An exposed protein surface that mixes opposite charges is an awkward thing to bind. Charged groups are comfortable in water, so a binder that covers them has to offer suitable partners in return, while also fitting the nonpolar patches in between. The site here is of that kind: a helical stretch rich in glutamate and arginine, bordered by strands and loops that carry hydrophobic side chains. It belongs to a nuclear transport factor 2 family protein from the Sinorhizobium/Ensifer group.

Target sequence: MGTIDRAEIELPVQRQLEAYNARDIEAFMPWWADDCQYYAFPSTLLAGGAVEIRERHIERFKEPDLHGTVLTRIVVGNVVIDHETVARTFPEGKGEVDVVCIYEVENGKIAKAWFKISEQRHL

The binder is a nanobody of 116 residues, numbered sequentially along the chain rather than by an antibody scheme.

Starting sequence: QVQLVESGGGLVRTGGSLRLSCAASGSISSLYPFKWYRQAPGLQREWIATIFSSGSTLYASSVEGRFTGSRENEETVYLYLNNLEPEDTAVYYCEVEDGYTEEVYWGQGTQVTVSS

The two are predicted to dock like this:
Amino acid sequence: MGTIDRAEIELPVQRQLEAYNARDIEAFMPWWADDCQYYAFPSTLLAGGAVEIRERHIERFKEPDLHGTVLTRIVVGNVVIDHETVARTFPEGKGEVDVVCIYEVENGKIAKAWFKISEQRHL
Amino acid sequence: QVQLVESGGGLVRTGGSLRLSCAASGSISSLYPFKWYRQAPGLQREWIATIFSSGSTLYASSVEGRFTGSRENEETVYLYLNNLEPEDTAVYYCEVEDGYTEEVYWGQGTQVTVSS
Repeated sequence: MGTIDRAEIELPVQRQLEAYNARDIEAFMPWWADDCQYYAFPSTLLAGGAVEIRERHIERFKEPDLHGTVLTRIVVGNVVIDHETVARTFPEGKGEVDVVCIYEVENGKIAKAWFKISEQRHL
Repeated sequence: QVQLVESGGGLVRTGGSLRLSCAASGSISSLYPFKWYRQAPGLQREWIATIFSSGSTLYASSVEGRFTGSRENEETVYLYLNNLEPEDTAVYYCEVEDGYTEEVYWGQGTQVTVSS
């Protein structure tokens, strides 16, 4: 009683993933805080704030087979950690990557995120 | 591998103007945003502008209205520095992300010095 509800913490992460898989930028953006900082782990800023996150994903959503699948999810307090495989379209053809995705959730939105690409595979 | 080369820095009087260039070379299939940063002596590196693949731009409040970024093509961007003040003295760096690998590359920087 009185603890942070896991479902409430997961919600913005799950909703943005569903929008990502639909390549729907308008459904994607509400789940990100206006000032969200978006990193390559551990500290390389890829996008600072919602404007940059939006522009980044407009480009990413041009990939026709883009799809993230969560294999394992860990929730600790307000932090969600997902191991995803992500289907990508590379210049040399279709492939996929393993990604560790770390999300810090505040006030029903993702306030910070970190991504570590571990392995890239080609078909 | 991507290599970035900044150029166009120099010495200018207060109120002057400069144009900085950033050119990428190497094996790049797609470049996401170019970003401009600067670092004054003894200070942390400060973000100043982002130039998106579309050509649209975003600026830090400290430079908005005085600096203008533009994109010539997929491999080259400019930063126009106008109405320069002594506090704009810094090494100016450009940064780019490879959109496929998400690797980030930096140039070696170009010095801008604004005298009174």

Every structure and effect described here is computed, from comparisons of predicted interfaces, and none is measured. Each step makes one or two replacements in the parent, meaning the best design so far, and is judged against it.

## Step 1: Glu97

Problem: The binder's Glu97, in CDR3, lies against the target's Leu46 and forms a salt bridge with its Arg56. Does E97D, one carbon shorter, serve as well?

Solution: Predicted affinity is far lower. Asp97 keeps both contacts, so they do not explain the drop, although a shorter reach might strain the ion pair.

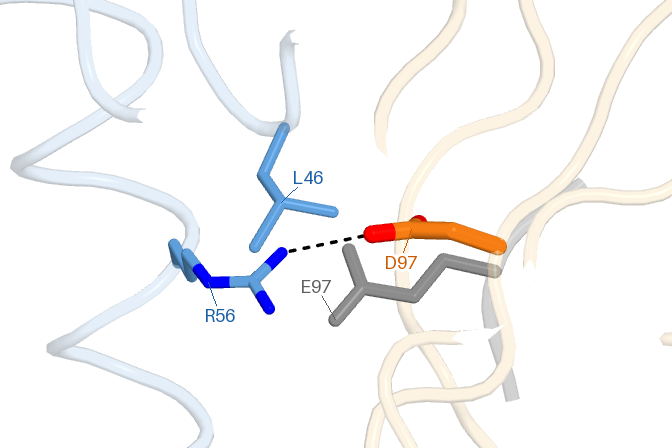
E97D beside target Leu46 and Arg56, with the old side chain in gray, the new one in orange and target residues in blue. Only one of the repeated predictions is pictured each time, with dashes for its possible hydrogen bonds; the text follows the consensus of the predictions, so the two can differ.

## Step 2: Leu58

Problem: Leu58, in the binder's CDR2, rests on target Val51 and Glu52. What happens when L58K puts a positive charge beside that glutamate?

Solution: The variant badly underperforms in silico. Lys58 only grazes target Gly48 and Glu52, and binder Thr50 loses its hold on Glu52. New hydrogen bonds from binder Ser54 and Ser56 to target Glu55 apparently cannot make up for the lost packing.

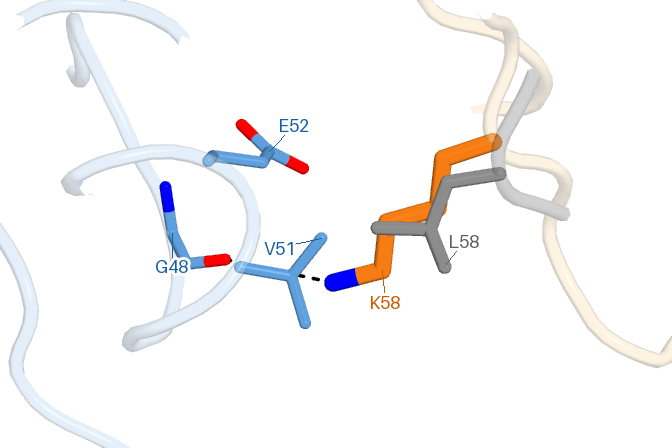
L58K with target Gly48, Val51 and Glu52.

## Step 3: Ser53

Problem: The binder's Ser53, in CDR2, hydrogen bonds to target Glu59. How does S53N, exchanging hydroxyl for amide, fare?

Solution: The predicted effect is positive. Asn53 keeps the hydrogen bond and also lies against Glu59, so its extra bulk probably adds useful contact. S53N joins the parent.

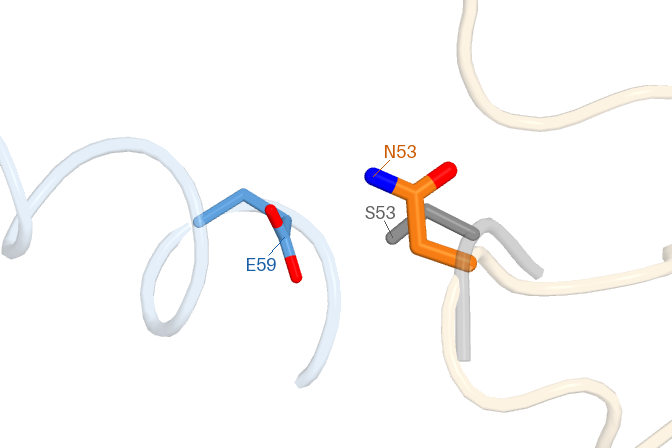
S53N next to target Glu59.

## Step 4: Phe52

Problem: The ring of binder Phe52, in CDR2, covers target Val51, Glu52 and Glu55. What does an added hydroxyl, F52Y, do?

Solution: This is a poorer predicted binder. Tyr52 hydrogen bonds to target Glu52 but leaves Val51. Binder Thr50 loses Glu52, and binder Tyr32 no longer rests on target Arg56. The hydroxyl seems to win its bond at its neighbours' expense.

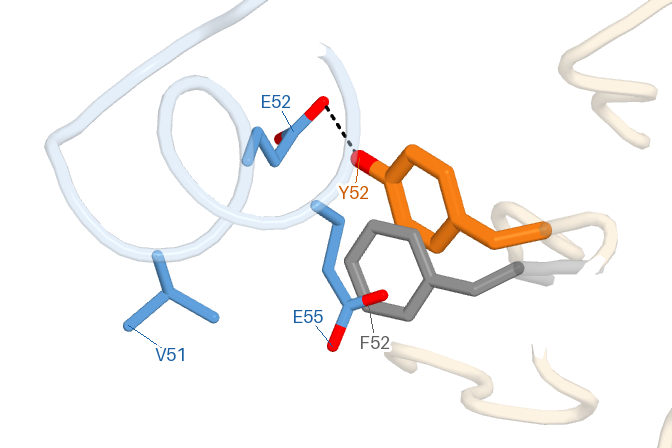
F52Y with target Val51, Glu52 and Glu55.

## Step 5: Asn53

Problem: Binder Asn53 both touches and hydrogen bonds to target Glu59. What changes with the imidazole ring of N53H?

Solution: Predicted affinity is essentially unchanged. His53 makes the same contacts, although binder Tyr32 stops leaning on target Arg56. Either polar side chain appears able to do this job, and the parent keeps asparagine.

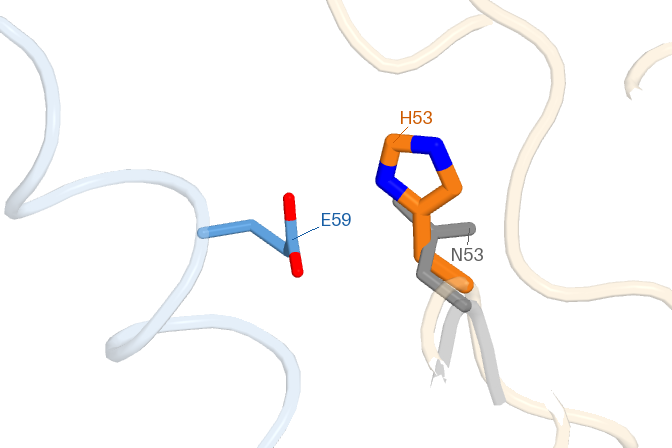
N53H next to target Glu59.

## Step 6: Leu58 and Tyr100

Problem: Binder Leu58 covers target Val51 and Glu52, while Tyr100, in CDR3, sits on the target's Phe90 and Pro91 loop. How does the more polar pair L58T/Y100R compare?

Solution: Predicted affinity decreases. Thr58 hydrogen bonds to target Glu52. Arg100 stays on the loop, adding a salt bridge to target Glu92 and a backbone hydrogen bond to Arg88. However, both binder positions 52 and 58 let go of Val51, and binder Lys35 loses its salt bridge to Glu52. Those losses may outweigh the gains, but neither replacement can be blamed alone.

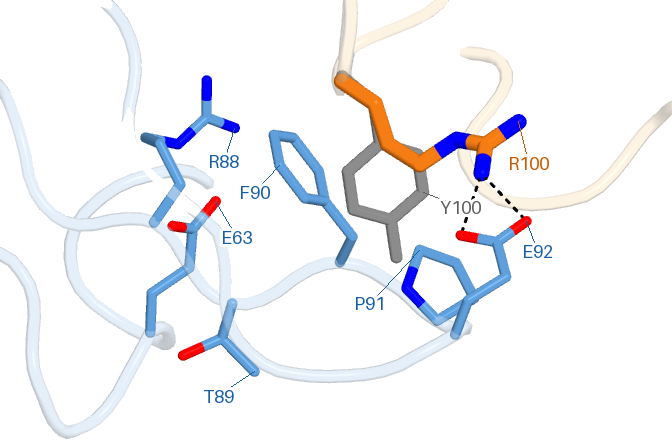
Y100R with target Arg88, Phe90, Pro91 and Glu92.

## Step 7: Tyr32

Problem: Tyr32, in the binder's CDR1, lies against target Arg56 and Glu59 and hydrogen bonds to the Arg56 backbone. How does Y32R suit this mixed-charge neighbourhood?

Solution: The predicted effect is strongly negative. Arg32 loses those contacts and ends up near target Arg60 and Arg88, where repulsion between like charges is the likely cost.

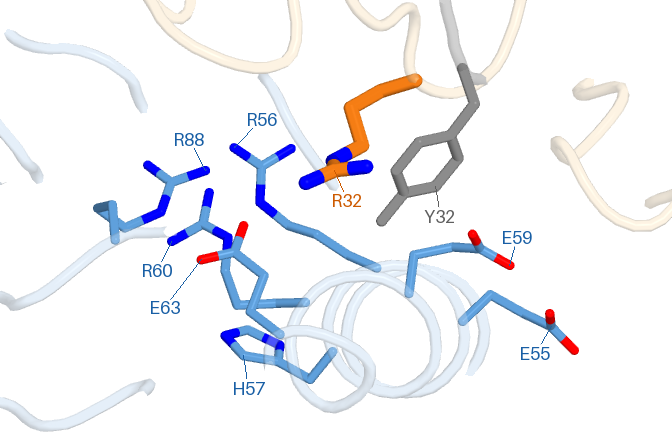
Y32R among target Arg56, Glu59, Arg60 and Arg88.

## Step 8: Lys35

Problem: Binder Lys35, in CDR1, forms a salt bridge with target Glu52 and a hydrogen bond to the Leu46 backbone. Can K35L substitute a hydrophobic side chain?

Solution: The variant is a much poorer predicted binder, with no reliable bound arrangement. Leucine can make neither polar interaction, which plausibly removes an anchor.

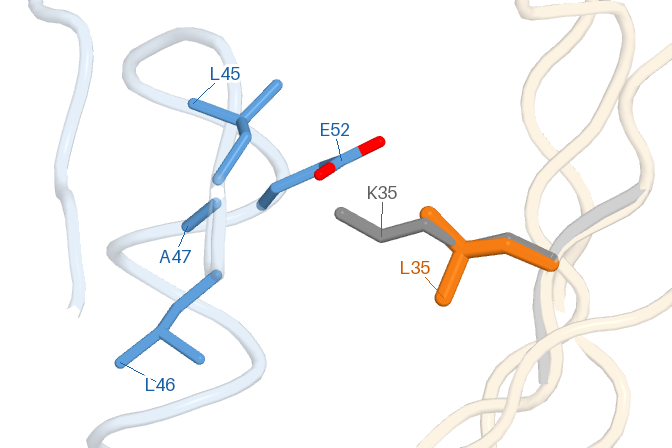
K35L laid onto the parent's pose, near target Leu45, Leu46, Ala47 and Glu52.

## Step 9: Leu58

Problem: The binder's Leu58 fits against target Val51 and Glu52. What comes of L58F, still nonpolar but larger?

Solution: It underperforms in silico. Phe58 touches target Val51 and Glu55, and new hydrogen bonds form elsewhere. Yet binder Lys35 loses its salt bridge to Glu52, and binder Phe52 slips off Val51. Together with the earlier variants, this suggests that leucine's shape matters as well as its hydrophobicity.

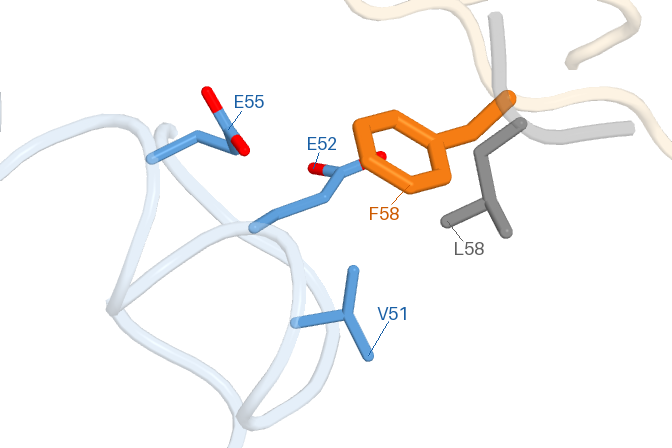
L58F with target Val51, Glu52 and Glu55.

## Step 10: Lys35

Problem: Binder Lys35 links target Glu52 to the Leu46 backbone. Does K35H, which can still donate a hydrogen bond, fill that role?

Solution: Predicted affinity decreases sharply, and the binder cannot be placed with confidence. Histidine is shorter and mostly uncharged at neutral pH, so it probably cannot serve both partners.

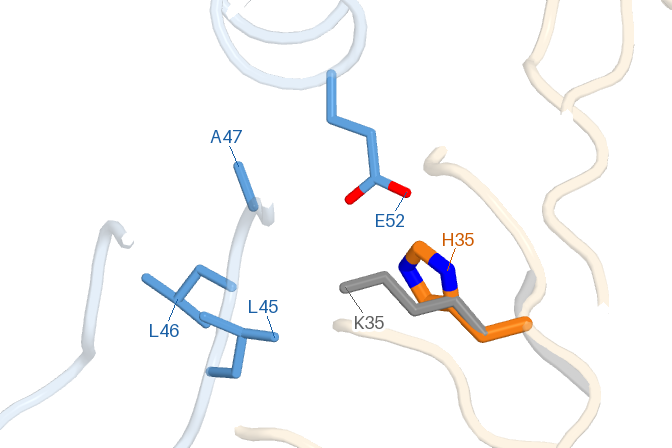
K35H laid onto the parent's pose, near target Leu46 and Glu52.

## Step 11: Phe52

Problem: Binder Phe52 touches target Val51 and two glutamates, Glu52 and Glu55. Is the complementary charge of F52K a better match?

Solution: The predicted effect is heavily negative, leaving no trustworthy complex to inspect. A flexible cation is presumably a poor substitute for a flat nonpolar ring, even between acids.

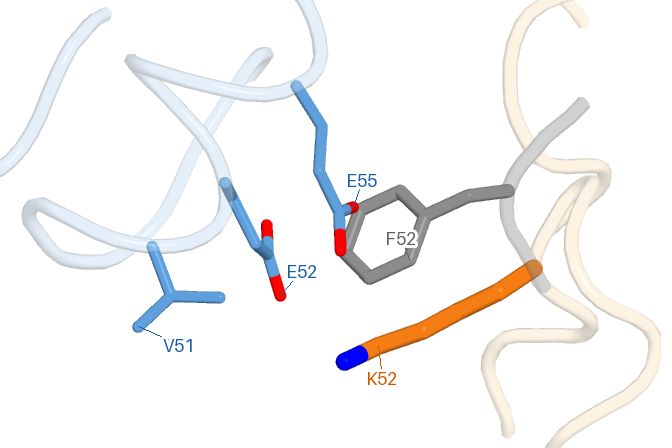
F52K with target Val51, Glu52 and Glu55.

## Step 12: Lys35

Problem: The amine of binder Lys35 reaches target Glu52 and the Leu46 backbone. What does the large indole of K35W do here?

Solution: Predicted affinity is much lower, and the docking is uncertain. Tryptophan can donate a hydrogen bond, but it lacks the charge and may be too bulky.

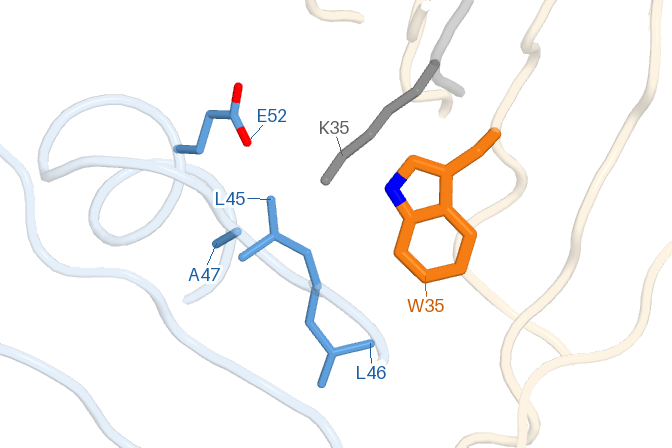
K35W near target Leu45, Leu46, Ala47 and Glu52.

## Step 13: Phe52 and Tyr100

Problem: Binder Phe52 covers target Val51, Glu52 and Glu55, and binder Tyr100 covers target Phe90 and Pro91. How does F52L/Y100P, removing both aromatic rings, perform?

Solution: It underperforms by a wide margin in silico. Leu52 touches only Glu55, while Pro100 keeps Pro91 and gains a backbone hydrogen bond to target Arg88. Binder Asn53, Glu97 and Glu102 also lose packing. Reduced contact area is a likely cause, though the two effects cannot be separated.

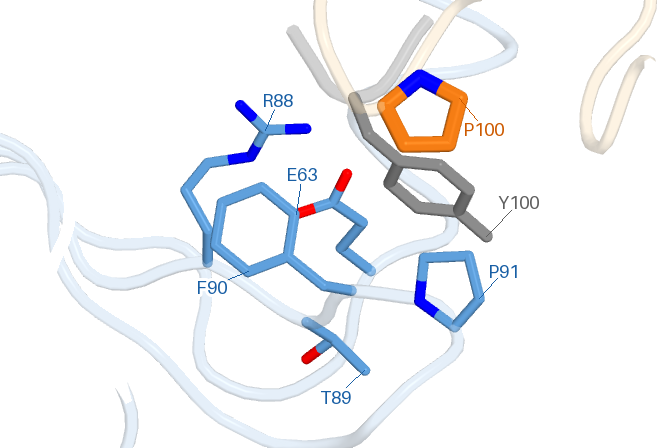
Y100P with target Arg88, Phe90 and Pro91.

## Step 14: Asn53 and Val104

Problem: Binder Asn53 hydrogen bonds to target Glu59, and Val104, in CDR3, rests on target Thr44. What follows from N53D/V104P?

Solution: The pair gives a far poorer predicted binder with no dependable pose. Aspartate could repel Glu59, and proline could distort the CDR3 backbone. Either or both may be responsible.

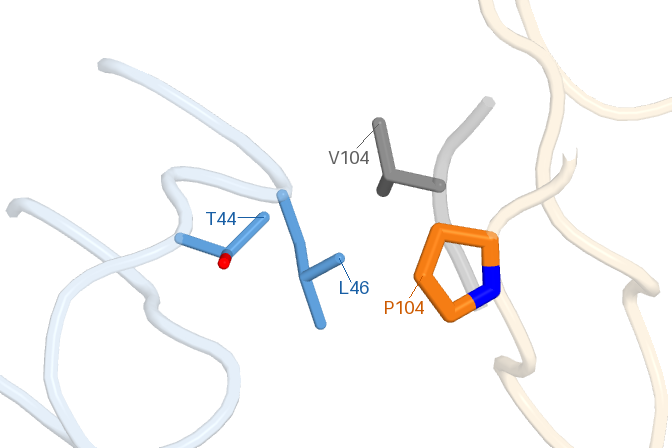
V104P beside target Thr44 and Leu46.

## Step 15: Ser54

Problem: Ser54, in the binder's CDR2, makes only glancing contact with target Glu55. What does the long, positive side chain of S54R bring?

Solution: The predicted effect is neutral, so serine stays. Arg54 forms a salt bridge with Glu55 and touches target Ile58, but these gains may only repay the cost of desolvating and immobilising an arginine.

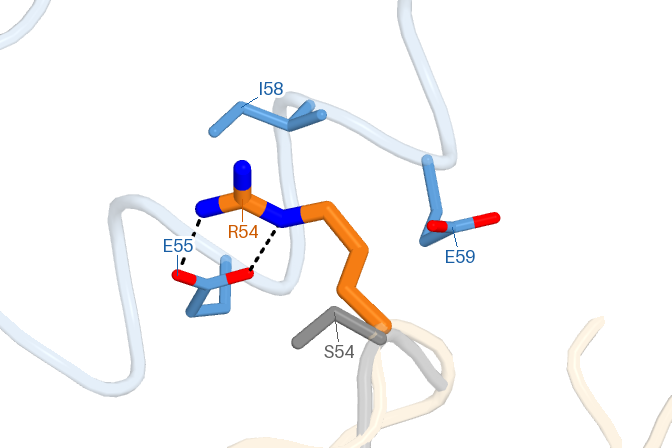
S54R with target Glu55, Ile58 and Glu59.

## Step 16: Tyr32 and Gly99

Problem: Binder Tyr32 contacts target Arg56 and Glu59, while Gly99, in CDR3, makes a backbone hydrogen bond to target Arg88. What happens when Y32N/G99Y removes one tyrosine and introduces another?

Solution: Predicted affinity increases, and both replacements are carried forward. Tyr99 lies on target Glu59 and Arg60 and hydrogen bonds to Arg60 and Glu63. Asn32 has no lasting target contact, binder Asn53 leaves Glu59, and binder Phe52 leaves Val51. The new tyrosine appears to take over this end of the helical stretch, but neither replacement is tested alone, so the credit belongs to the pair.

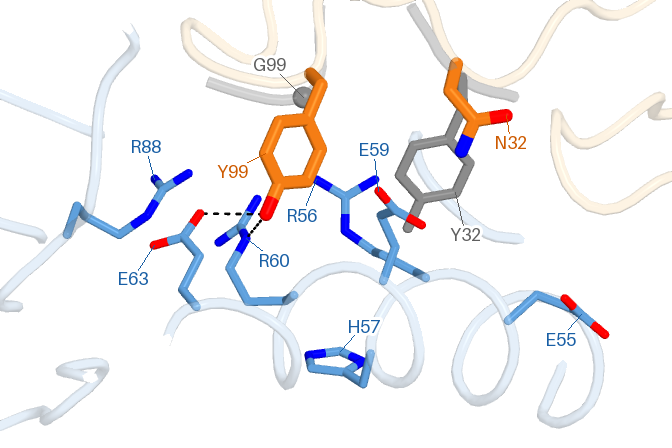
G99Y and Y32N with target Arg56, Glu59, Arg60, Glu63 and Arg88.

## Step 17: Lys35

Problem: In the new parent, binder Lys35 still engages target Glu52 and the Leu46 backbone. How does the branched side chain of K35I fare?

Solution: Predicted affinity falls steeply, with no convincing binding mode. Like leucine, histidine and tryptophan, isoleucine lacks a positive charge on a long, slender arm, which seems to be what this position needs.

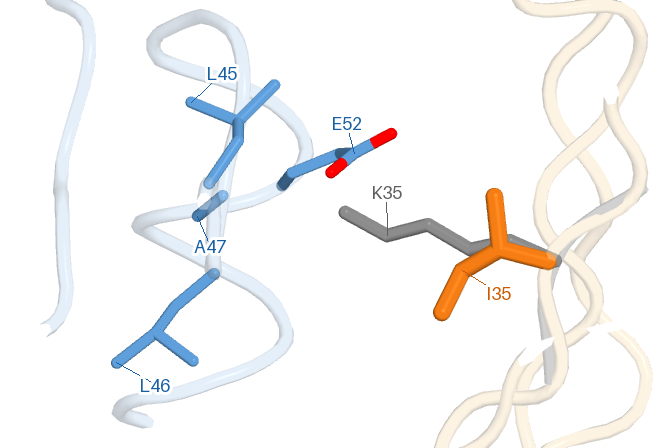
K35I laid onto the parent's pose, near target Leu46 and Glu52.

## Step 18: Ser56

Problem: Ser56, in the binder's CDR2, only brushes target Glu55. What is the effect of a nonpolar replacement, S56L?

Solution: The variant outperforms the parent in silico and replaces it. Leu56 settles against Glu55, probably benefiting from the nonpolar stem that a glutamate carries below its charged tip.

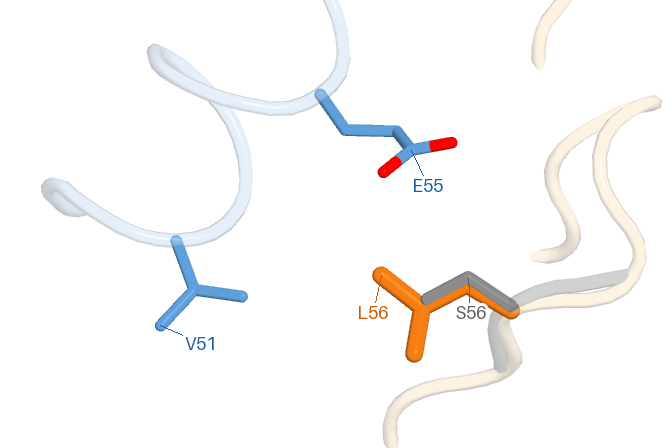
S56L with target Val51 and Glu55.

## Step 19: Phe52 and Glu97

Problem: Binder Phe52 now rests on target Glu52 and Glu55, and binder Glu97 pairs with target Arg56. What results from shrinking both with F52S/E97D?

Solution: The predicted effect is severely negative, and no credible pose emerges. E97D alone was already costly in an earlier parent, and serine probably leaves a gap where the ring was, though its share is unknown.

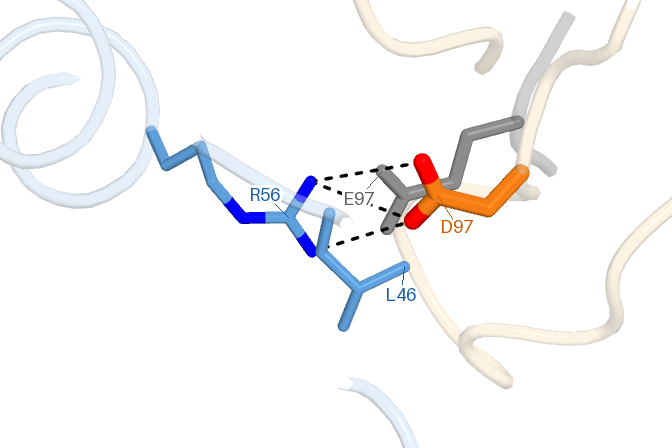
E97D beside target Leu46 and Arg56.

## What the target asks of a binder

The best design is the one from step 18, carrying Y32N/S53N/S56L/G99Y. It is a far better predicted binder than the starting nanobody, and its modelled interface is confident.

Final sequence: QVQLVESGGGLVRTGGSLRLSCAASGSISSLNPFKWYRQAPGLQREWIATIFNSGLTLYASSVEGRFTGSRENEETVYLYLNNLEPEDTAVYYCEVEDYYTEEVYWGQGTQVTVSS

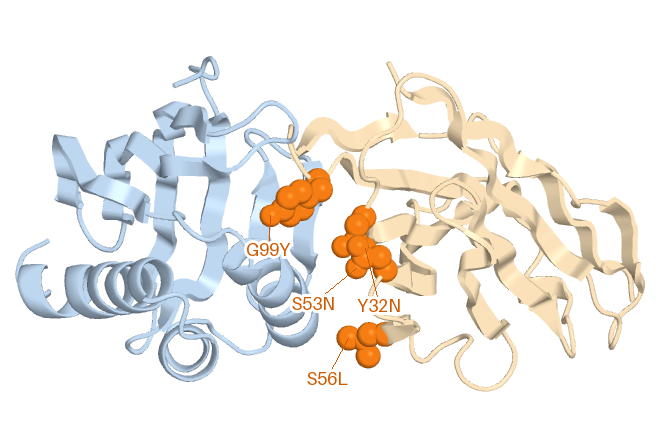
The final complex, with the target in pale blue, the binder in pale orange and side chains that differ from the start as orange spheres.

The predictions favor two precisely placed charges on the binder: Lys35, joining target Glu52 and the Leu46 backbone, and Glu97, paired with target Arg56. Around them they favor nonpolar cover on the acidic helix, with binder Phe52 on target Glu52 and Glu55, Leu58 on Val51 and Glu52, and Leu56 on Glu55. Binder Tyr99, introduced together with Asn32, offers both a ring and a hydroxyl to the patch formed by target Glu59, Arg60 and Glu63.

Other contacts are present but less thoroughly tested. Binder Tyr100 sits on target Phe90 and Pro91, Glu102 pairs with Arg56 and Arg60, Thr50 hydrogen bonds to Glu52, and Val104 touches Thr44. Asparagine or histidine suits binder position 53 while it contacts Glu59, a contact the final design no longer makes.

The predictions argue against removing the charge at binder position 35, shortening Glu97, changing the shapes of Phe52 and Leu58, or placing arginine at position 32 near the target's own arginines. Nor do they reward positive charge simply because a glutamate is close: lysine at binder position 52 or 58 does much worse, and arginine at 54 gains nothing.